# Reading the interface between a nanobody and a bacterial RNase

The starting design is a 113-residue nanobody that lies across helices and strands of its target, an RNase from the Terrabacteria group.

Target sequence: MEKDLKFQNITHKKMDFDQVFDHILTFMKKDPLGNYRLMLGTDSQIHPSHTIFITGIVIQRVGKGAWACFCKKLISRKMTTLHERISYETSLTEHIASLFTEDKKNEMIDIILPHIYKGATFTMEGHIDIGSGERNRTRLYVNEMVARIESLGIEPKIKPDSIAASSYANKYTK

Starting design: DVQLVESGGGLVQPGGSLRLSCAASESLSTLLYVAWYRQGPGEQRELVAVIFFNGRTNYADSVKGRFTISRDNAKNMVYLLMSNLRPEDTAVYYCNRGEYAPWGQGTQVTVSS

Folding the sequences together gives this model.
Amino acid sequence: MEKDLKFQNITHKKMDFDQVFDHILTFMKKDPLGNYRLMLGTDSQIHPSHTIFITGIVIQRVGKGAWACFCKKLISRKMTTLHERISYETSLTEHIASLFTEDKKNEMIDIILPHIYKGATFTMEGHIDIGSGERNRTRLYVNEMVARIESLGIEPKIKPDSIAASSYANKYTK
Amino acid sequence: DVQLVESGGGLVQPGGSLRLSCAASESLSTLLYVAWYRQGPGEQRELVAVIFFNGRTNYADSVKGRFTISRDNAKNMVYLLMSNLRPEDTAVYYCNRGEYAPWGQGTQVTVSS
């Protein structure tokens, strides 16, 4: 019926999104004066009989660590076409971004608002594993993916400023 | 990265009005908030006003009732309407999304008779 996304890291092996969001709030509350980046992104691995997509959620306190988790989506076929793969990655990121509703955004803002006067900051970012260079195979899709992320009200990041979601999954989880 | 560029400063008499503009290089709708700061001669930079993605605003006590922050997402602009200006409002004004983001050149406001 409702197929809830299940998130995990090395500390918490099965979380629904409400639990993920509570962890994010807890992380921010430990140092409300911090400079926070909430980063959402998806990358993929192609295997002979399937393709694995990993969507990551990372809340980073710049210079002071991060909390992260991920969810997996398995597609029972080899997804070899680059445009299809990047488009599907972006659709998975869009879905996760949609879980951060206006009310949830207000909850995060309310944590930092009393401290903005002292230098606290907060950004929400959608990380796309493509670059804008003329010689990049994916450059034809850059504007499309960027526009899709922007339509969600979050800041797109492309290479070299973007970070692959899978690289965070186990690195910052305590 | 969204770059923010300030304009609209100038010389104005006490009691006068001035509207500052903040132009975004990309969609404003991707930013959770934009704030105006100011820095007077020999002073530290201080927050003046902030506007959030949903239209919520907040003001420093020193400017409440005199300054109004607003945004136009279609034009990618944030504005600061300053009324009943005083000599102590003299400063370089910056729009920014917090101290961690790069600061622009700012725009000078001078309130003098």
């Amino acid at each position: 019926m409702e197929k809830d996304l299940k998130f995990q890291n090395i500390t918490h092996k099965k979380m629904d999104f409400d639990q993920v969001f509570d962890h994010i709030l807890t992380f921010m509350k430990k140092d409300p004066l911090g400079n926070y980046r909430l980063m959402l992104g998806t990358d993929s691995q192609i295997h002979p009989s399937h393709t694995i997509f990993i969507t990551g959620i990372v809340i980073q306190r710049v210079g002071k660590g991060a909390w992260a988790c991920f969810c997996k989506k398995l597609i029972s076929r080899k997804m070899t076409t680059l445009h299809e793969r990047i488009s599907y990655e972006t659709s998975l990121t869009e879905h996760i971004a949609s879980l951060f509703t206006e009310d949830k955004k207000n909850e995060m803002i309310d944590i930092i608002l009393p401290h903005i006067y002292k230098g606290a900051t907060f950004t929400m970012e959608g990380h796309i594993d493509i670059g804008s260079g003329e010689r990049n195979r994916t450059r034809l899709y850059v504007n499309e993916m960027v526009a899709r992320i922007e339509s969600l009200g979050i800041e797109p990041k492309i290479k070299p400023d973007s970070i692959a979601a899978s690289s965070y999954a186990n690195k910052y989880t305590k | 990265d969204v770059q923010l560029v300030e304009s609209g400063g100038g010389l104005v008499q006490p009691g006068g009005s001035l509207r500052l503009s903040c132009a975004a290089s990309e969609s404003l709708s991707t930013l959770l908030y934009v704030a105006w700061y100011r820095q007077g001669p020999g002073e530290q930079r201080e927050l003046v006003a902030v506007i959030f993605f949903n239209g919520r605003t907040n003001y420093a006590d020193s400017v409440k009732g005199r300054f109004t922050i607003s945004r136009d997402n279609a034009k990618n602009m944030v504005y600061l309407l300053m009324s009943n200006l005083r000599p102590e409002d003299t400063a370089v004004y910056y729009c920014n999304r917090g101290e961690y983001a790069p600061w622009g050149q700012g725009t000078q406001v001078t309130v003098s008779s």

Numbering is sequential along each chain, with no antibody scheme. The binder's CDR1 loop rests on target residues Phe122 to Met124 and around Glu155. CDR2 and nearby framework follow a helical face from target Glu102 to Tyr117, while CDR3 reaches target Asn35 and Val62. Binder Asp1 and Arg97 form salt bridges with target Lys157 and Glu155, respectively.

All structures and binding effects here are computed, not measured. Each trial alters the parent sequence, meaning the best design so far, and substitutions carry forward only where stated.

## CDR1, CDR3 and the target's strands

Problem: Binder Leu31 grazes target Glu155, and binder Gly98 grazes target Thr121. What is the binding consequence of L31A+G98D?

Solution: Predicted binding is greatly reduced. The variant has no reliable placement, and such light original contacts do not explain the loss or single out either substitution.

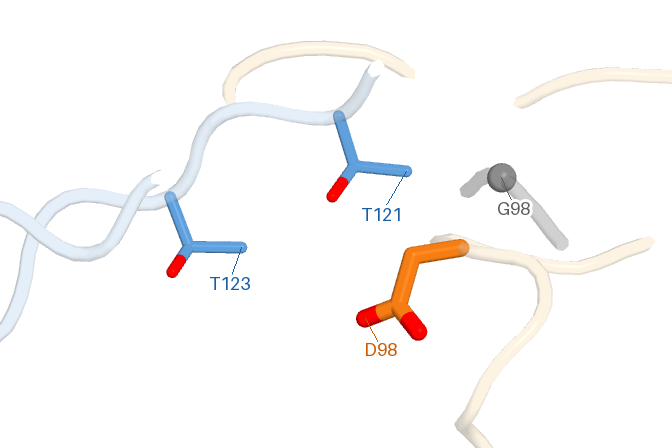
G98D is shown near target Thr121 and Thr123, with the old residue gray, the new one orange and the target's residues blue. Dashes in these pictures mark polar contacts in a single prediction; the text counts only contacts that most of the models share.

Problem: Binder Tyr100 lies against target Asn35 and Val62. Does Y100R bind more tightly than the parent sequence?

Solution: No, it is predicted to bind far less tightly. No dependable pose emerges. A flexible, charged arginine probably cannot replace the ring's flat packing surface.

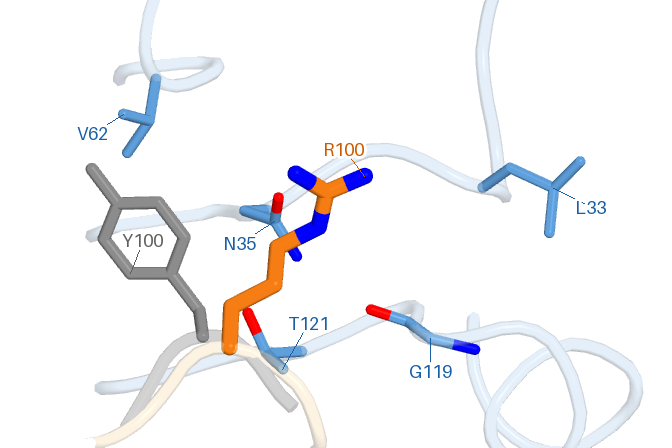
Y100R is overlaid on the parent's pose near target Asn35 and Val62.

Problem: Binder Thr30 nestles against target Glu150, Ile154 and Glu155. Does T30E bind less or more avidly?

Solution: Much less avidly, in the prediction, and its position becomes uncertain. The longer, negative side chain likely crowds the site and repels the two target glutamates.

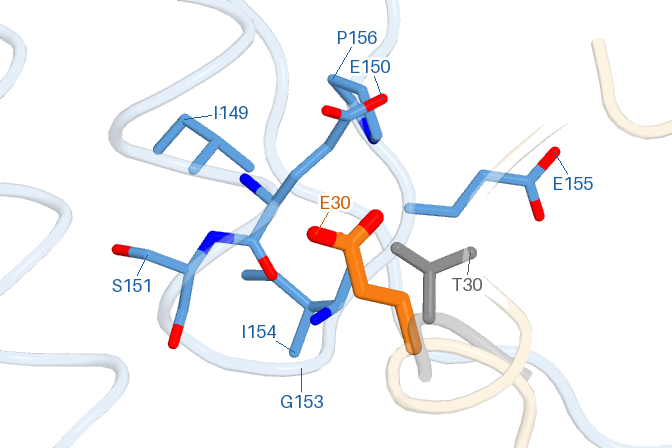
T30E is overlaid on the parent's pose near target Glu150, Ile154 and Glu155.

## Along the helical face

Problem: Binder Tyr33 touches target Ile116, and binder Asn58 hydrogen-bonds to target Tyr117. How does Y33T+N58D change engagement?

Solution: Modelled engagement is about unchanged. Thr33 only brushes target Phe122, while Asp58 meets target Leu113 and Tyr117, with a backbone hydrogen bond to the latter. Binder Val50 and Ala60 gain packing nearby, but binder Leu32 loses target Met124, so gains and losses may cancel.

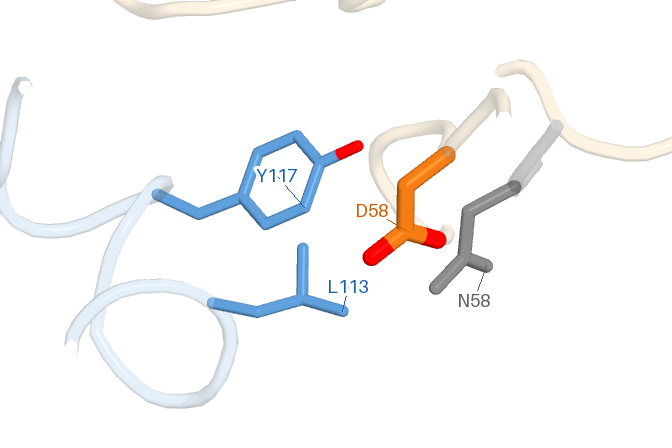
N58D is shown beside target Leu113 and Tyr117.

Problem: Binder Leu32 covers target Phe122, Thr123 and Met124, and binder Asn54 hydrogen-bonds to target Asn106. Does binding suffer with L32T+N54K?

Solution: Yes, predicted binding suffers badly, leaving no trustworthy pose. Threonine may offer too little nonpolar surface, or lysine may disrupt the polar contact; their effects cannot be separated.

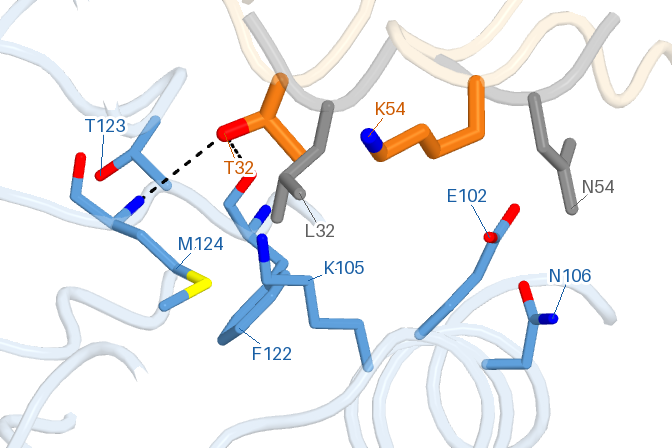
L32T+N54K is shown with target Asn106, Phe122, Thr123 and Met124.

Problem: Binder Arg56 hydrogen-bonds to target Asn106 and forms a salt bridge with target Asp110. Is R56K favourable?

Solution: No, it is computed to be strongly unfavourable, with no settled binding mode. Lysine keeps the charge, so arginine's reach and multiple hydrogen-bond donors probably matter.

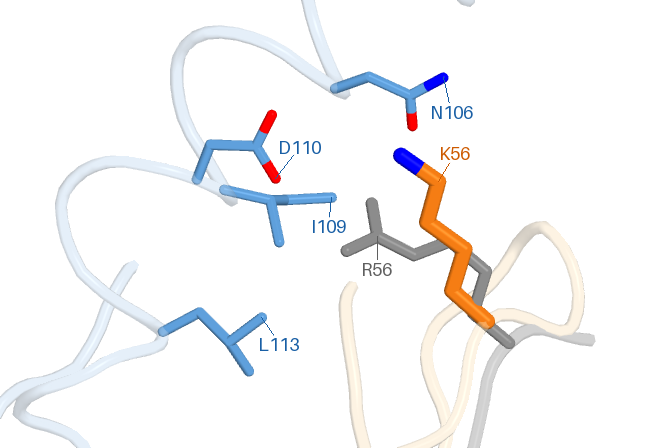
R56K is shown near target Asn106 and Asp110.

Problem: N58F replaces the binder asparagine that hydrogen-bonds to target Tyr117. What follows for binding?

Solution: Predicted binding is essentially unaltered. Phe58 leans on target Leu113, while binder Thr30 and Tyr33 lose packing against target Glu155 and Ile116, respectively. The new nonpolar contact may offset what is lost.

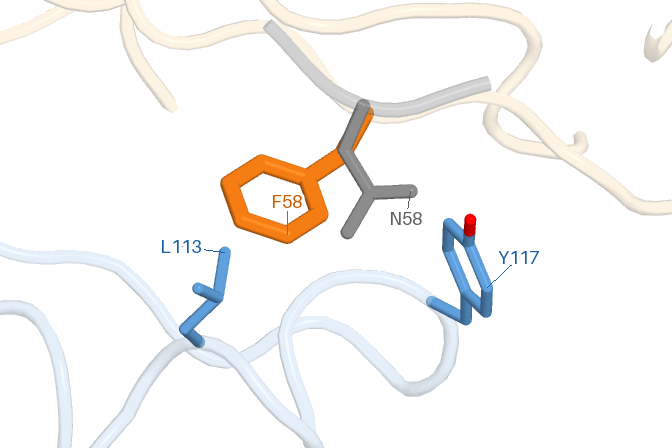
N58F is shown with target Leu113 and Tyr117.

Problem: Binder Phe53 rests on target Glu102, Lys105 and Ile109. Does F53N bind more tightly than the parent sequence?

Solution: No, it is expected to bind about as tightly. Asn53 hydrogen-bonds to the backbone of target Gly153, perhaps compensating for the missing ring, although binder Leu32 loses target Met124.

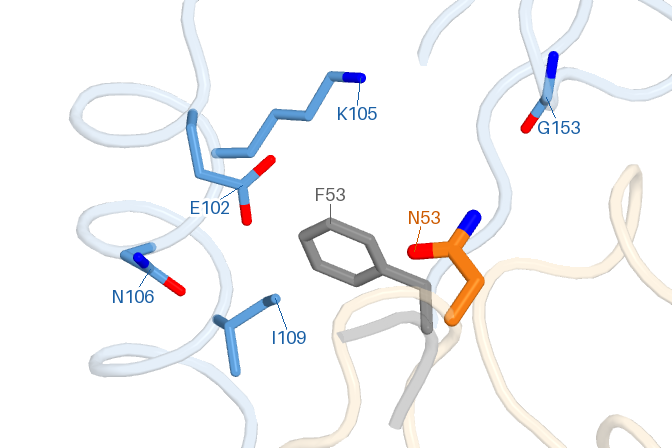
F53N is shown among target Glu102, Lys105, Ile109 and Gly153.

Problem: F53I replaces that same ring against target Glu102, Lys105 and Ile109. Is binding less or more avid?

Solution: Far less avid, as modelled, with no convincing pose. Since asparagine is tolerated, loss of the ring is insufficient explanation. Isoleucine's branch next to the backbone may fit poorly.

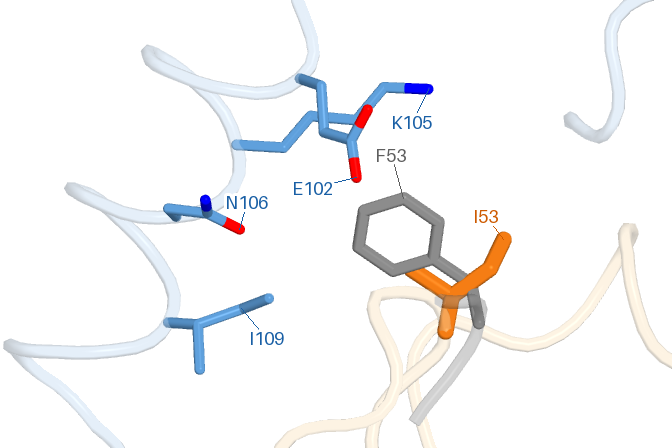
F53I is shown with target Glu102, Lys105 and Ile109.

## The acidic patch and the CDR1 and CDR2 contacts

Problem: Binder Thr30 contacts target Glu150, Ile154 and Glu155. How does T30V change engagement?

Solution: It strengthens predicted engagement, and T30V enters the parent sequence. Val30 keeps the same partners, so the contacts alone do not explain the gain. Exchanging a hydroxyl for a methyl preserves shape and may better suit target Ile154.

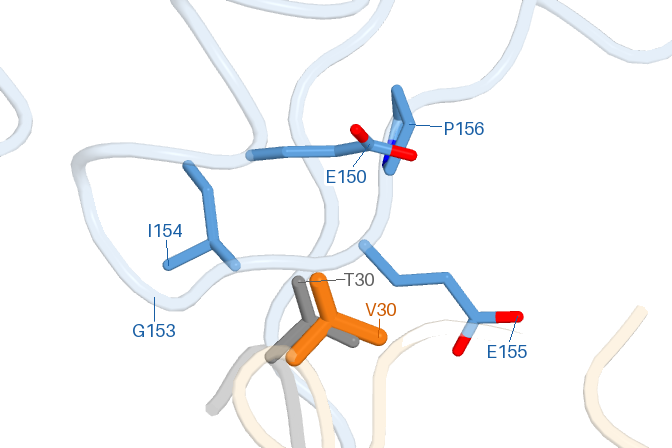
T30V is shown beside target Glu150, Ile154 and Glu155.

Problem: Binder Val30 now sits against target Glu150, Ile154 and Glu155, and binder Tyr33 against target Ile116. Does V30N+Y33L harm binding?

Solution: Yes, computed binding falls sharply, and the binder cannot be placed reliably. Asparagine may lack the compact, branched fit of valine or threonine, though Leu33 could also be responsible.

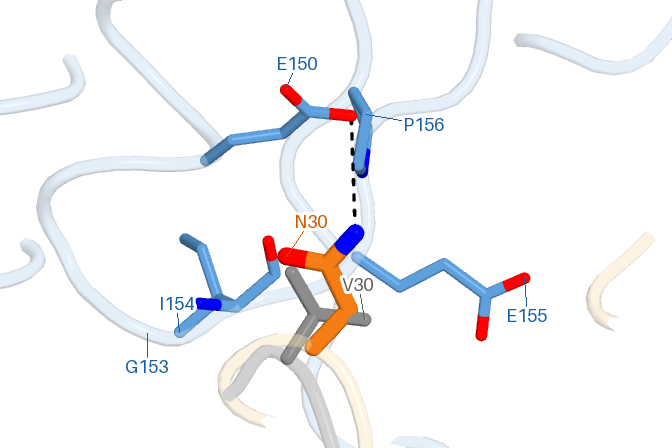
V30N is shown near target Glu150, Ile154 and Glu155.

Problem: Binder Ser29 skims target Glu150 and Gly153, while binder Arg56 bonds with target Asn106 and Asp110. Is S29N+R56Y a favourable change?

Solution: No, the prediction is unfavourable. Asn29 keeps the same light contacts, Tyr56 finds no lasting partner, and binder Arg97 comes near the similarly charged target Lys157. Losing Arg56's bonds is the likeliest cause.

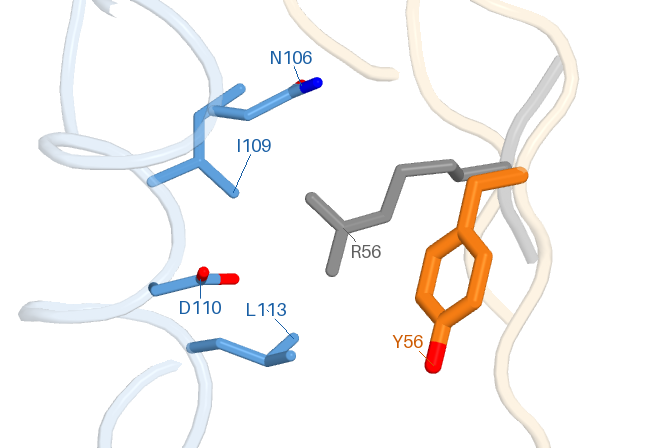
R56Y is shown with target Asn106 and Asp110.

Problem: Binder Val30 meets target Glu150, Ile154 and Glu155, and binder Asn54 now hydrogen-bonds to target Glu102 and Asn106. What does V30T+N54D mean for binding?

Solution: Modelled binding is reduced. Thr30 loses packing with target Glu155, and Asp54 scarcely reaches target Asn106. Binder Ala60 gains a backbone hydrogen bond to target Tyr117, and binder Tyr100 trades target Asn35 for Arg37. Reversing T30V probably costs something, and Asp54 may also repel target Glu102.

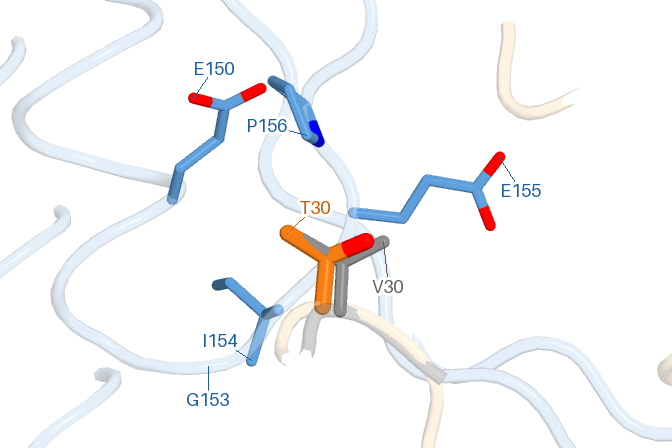
V30T is shown among target Glu150, Ile154 and Glu155.

Problem: Binder Leu32 spans target Phe122 to Met124, and binder Arg56 holds target Asn106 and Asp110. Does L32T+R56N bind more tightly than the parent sequence?

Solution: No, it is predicted to bind much less tightly. Thr32 touches target Ile109 and Phe122 but gives up Thr123 and Met124. Asn56 has no stable contact, and binder Arg97 again approaches target Lys157. Lost strand packing and the missing salt bridge may both contribute.

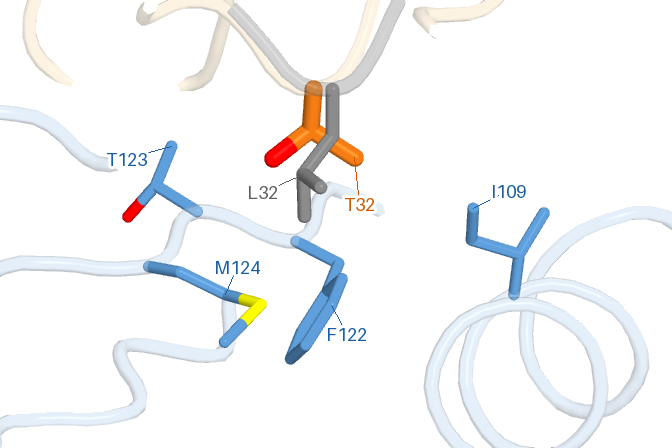
L32T is shown with target Ile109, Phe122, Thr123 and Met124.

## Around target Tyr117 and Val62

Problem: In the parent sequence, binder Asn58 rests against target Leu113, and binder Glu99 against target Gly119. Does N58D+E99Y bind less or more avidly?

Solution: More avidly, by prediction, and both substitutions carry forward. Asp58 adds packing and a hydrogen bond with target Tyr117, which binder Ala60 also touches. Tyr99 covers target Asn35 and Val62 as binder Tyr100 shifts from target Asn35 to Arg37. Binder Arg56 loses its bond to target Asn106. Broader packing plausibly explains the gain, but neither substitution is tested alone.

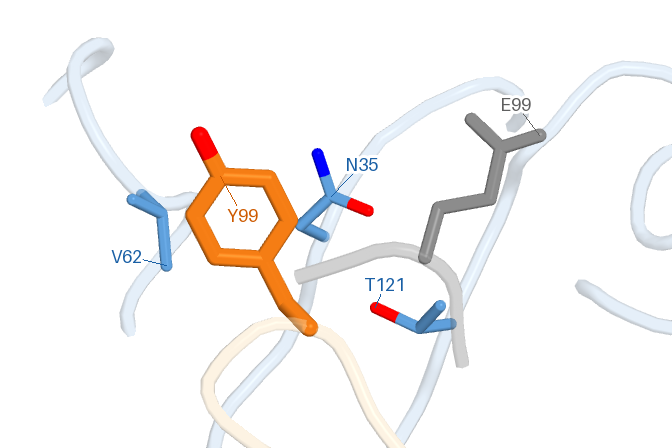
E99Y is shown near target Asn35, Val62 and Thr121, with the earlier binder overlaid on the variant's pose.

Problem: Binder Tyr33 contacts target Ile116 and now hydrogen-bonds to the backbone of target Phe122. Binder Tyr59 makes a backbone hydrogen bond to target Tyr117. How does Y33S+Y59H affect engagement?

Solution: Computed engagement strengthens, and both substitutions are kept. Ser33 only grazes target Phe122, and His59 retains the backbone bond. Binder Asp58 now reaches target Ile116, and both it and binder Ala60 gain backbone hydrogen bonds to target Tyr117. Reduced bulk may let this segment settle closer, though neither substitution can be credited alone.

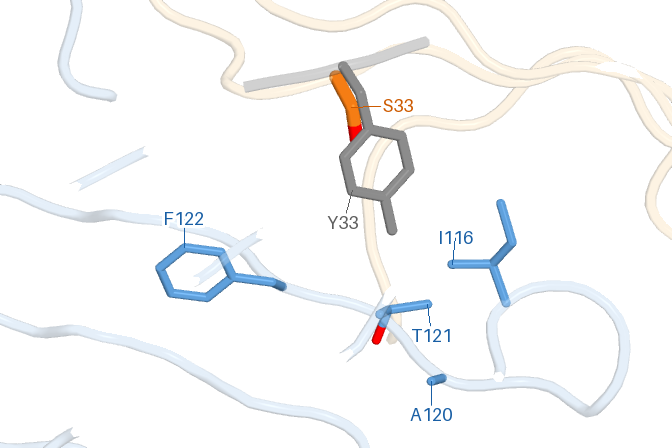
Y33S is shown beside target Ile116 and Phe122.

## What this target wants from a binder

The best design overall carries T30V+Y33S+N58D+Y59H+E99Y and is predicted to bind far better than the start, with a confidently modelled interface.

Final design: DVQLVESGGGLVQPGGSLRLSCAASESLSVLLSVAWYRQGPGEQRELVAVIFFNGRTDHADSVKGRFTISRDNAKNMVYLLMSNLRPEDTAVYYCNRGYYAPWGQGTQVTVSS

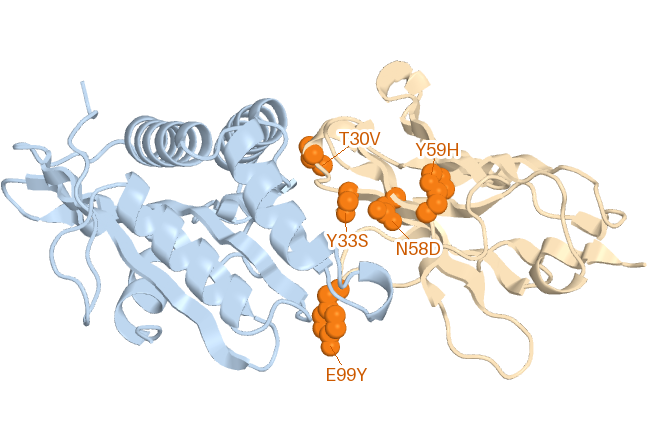
The whole final complex shows the target in pale blue and the binder in pale orange, with side chains that differ from the start as orange spheres.

In binder CDR1, the predictions favor a compact valine at 30 against target Ile154 and its acidic neighbours. They also appear to favor leucine at 32 across target Phe122 to Met124, although that evidence comes from paired substitutions. In CDR3, they favor keeping Tyr100, probably with Tyr99 beside it, over target Asn35, Arg37 and Val62.

Along the helical face, they favor binder Arg56 opposite target Asp110 and, less certainly, a neutral hydrogen-bonding Asn54. Binder position 53 accepts phenylalanine or asparagine. Position 58 tolerates several side chains, but the best combination sets Asp58, His59 and Ala60 against target Tyr117, with a small Ser33.

The clearest things to avoid in the binder, according to the predictions, are glutamate at 30, isoleucine at 53, lysine at 56 and arginine at 100. Preserving charge or hydrophobicity is not enough on this surface, where side-chain shape also appears to matter.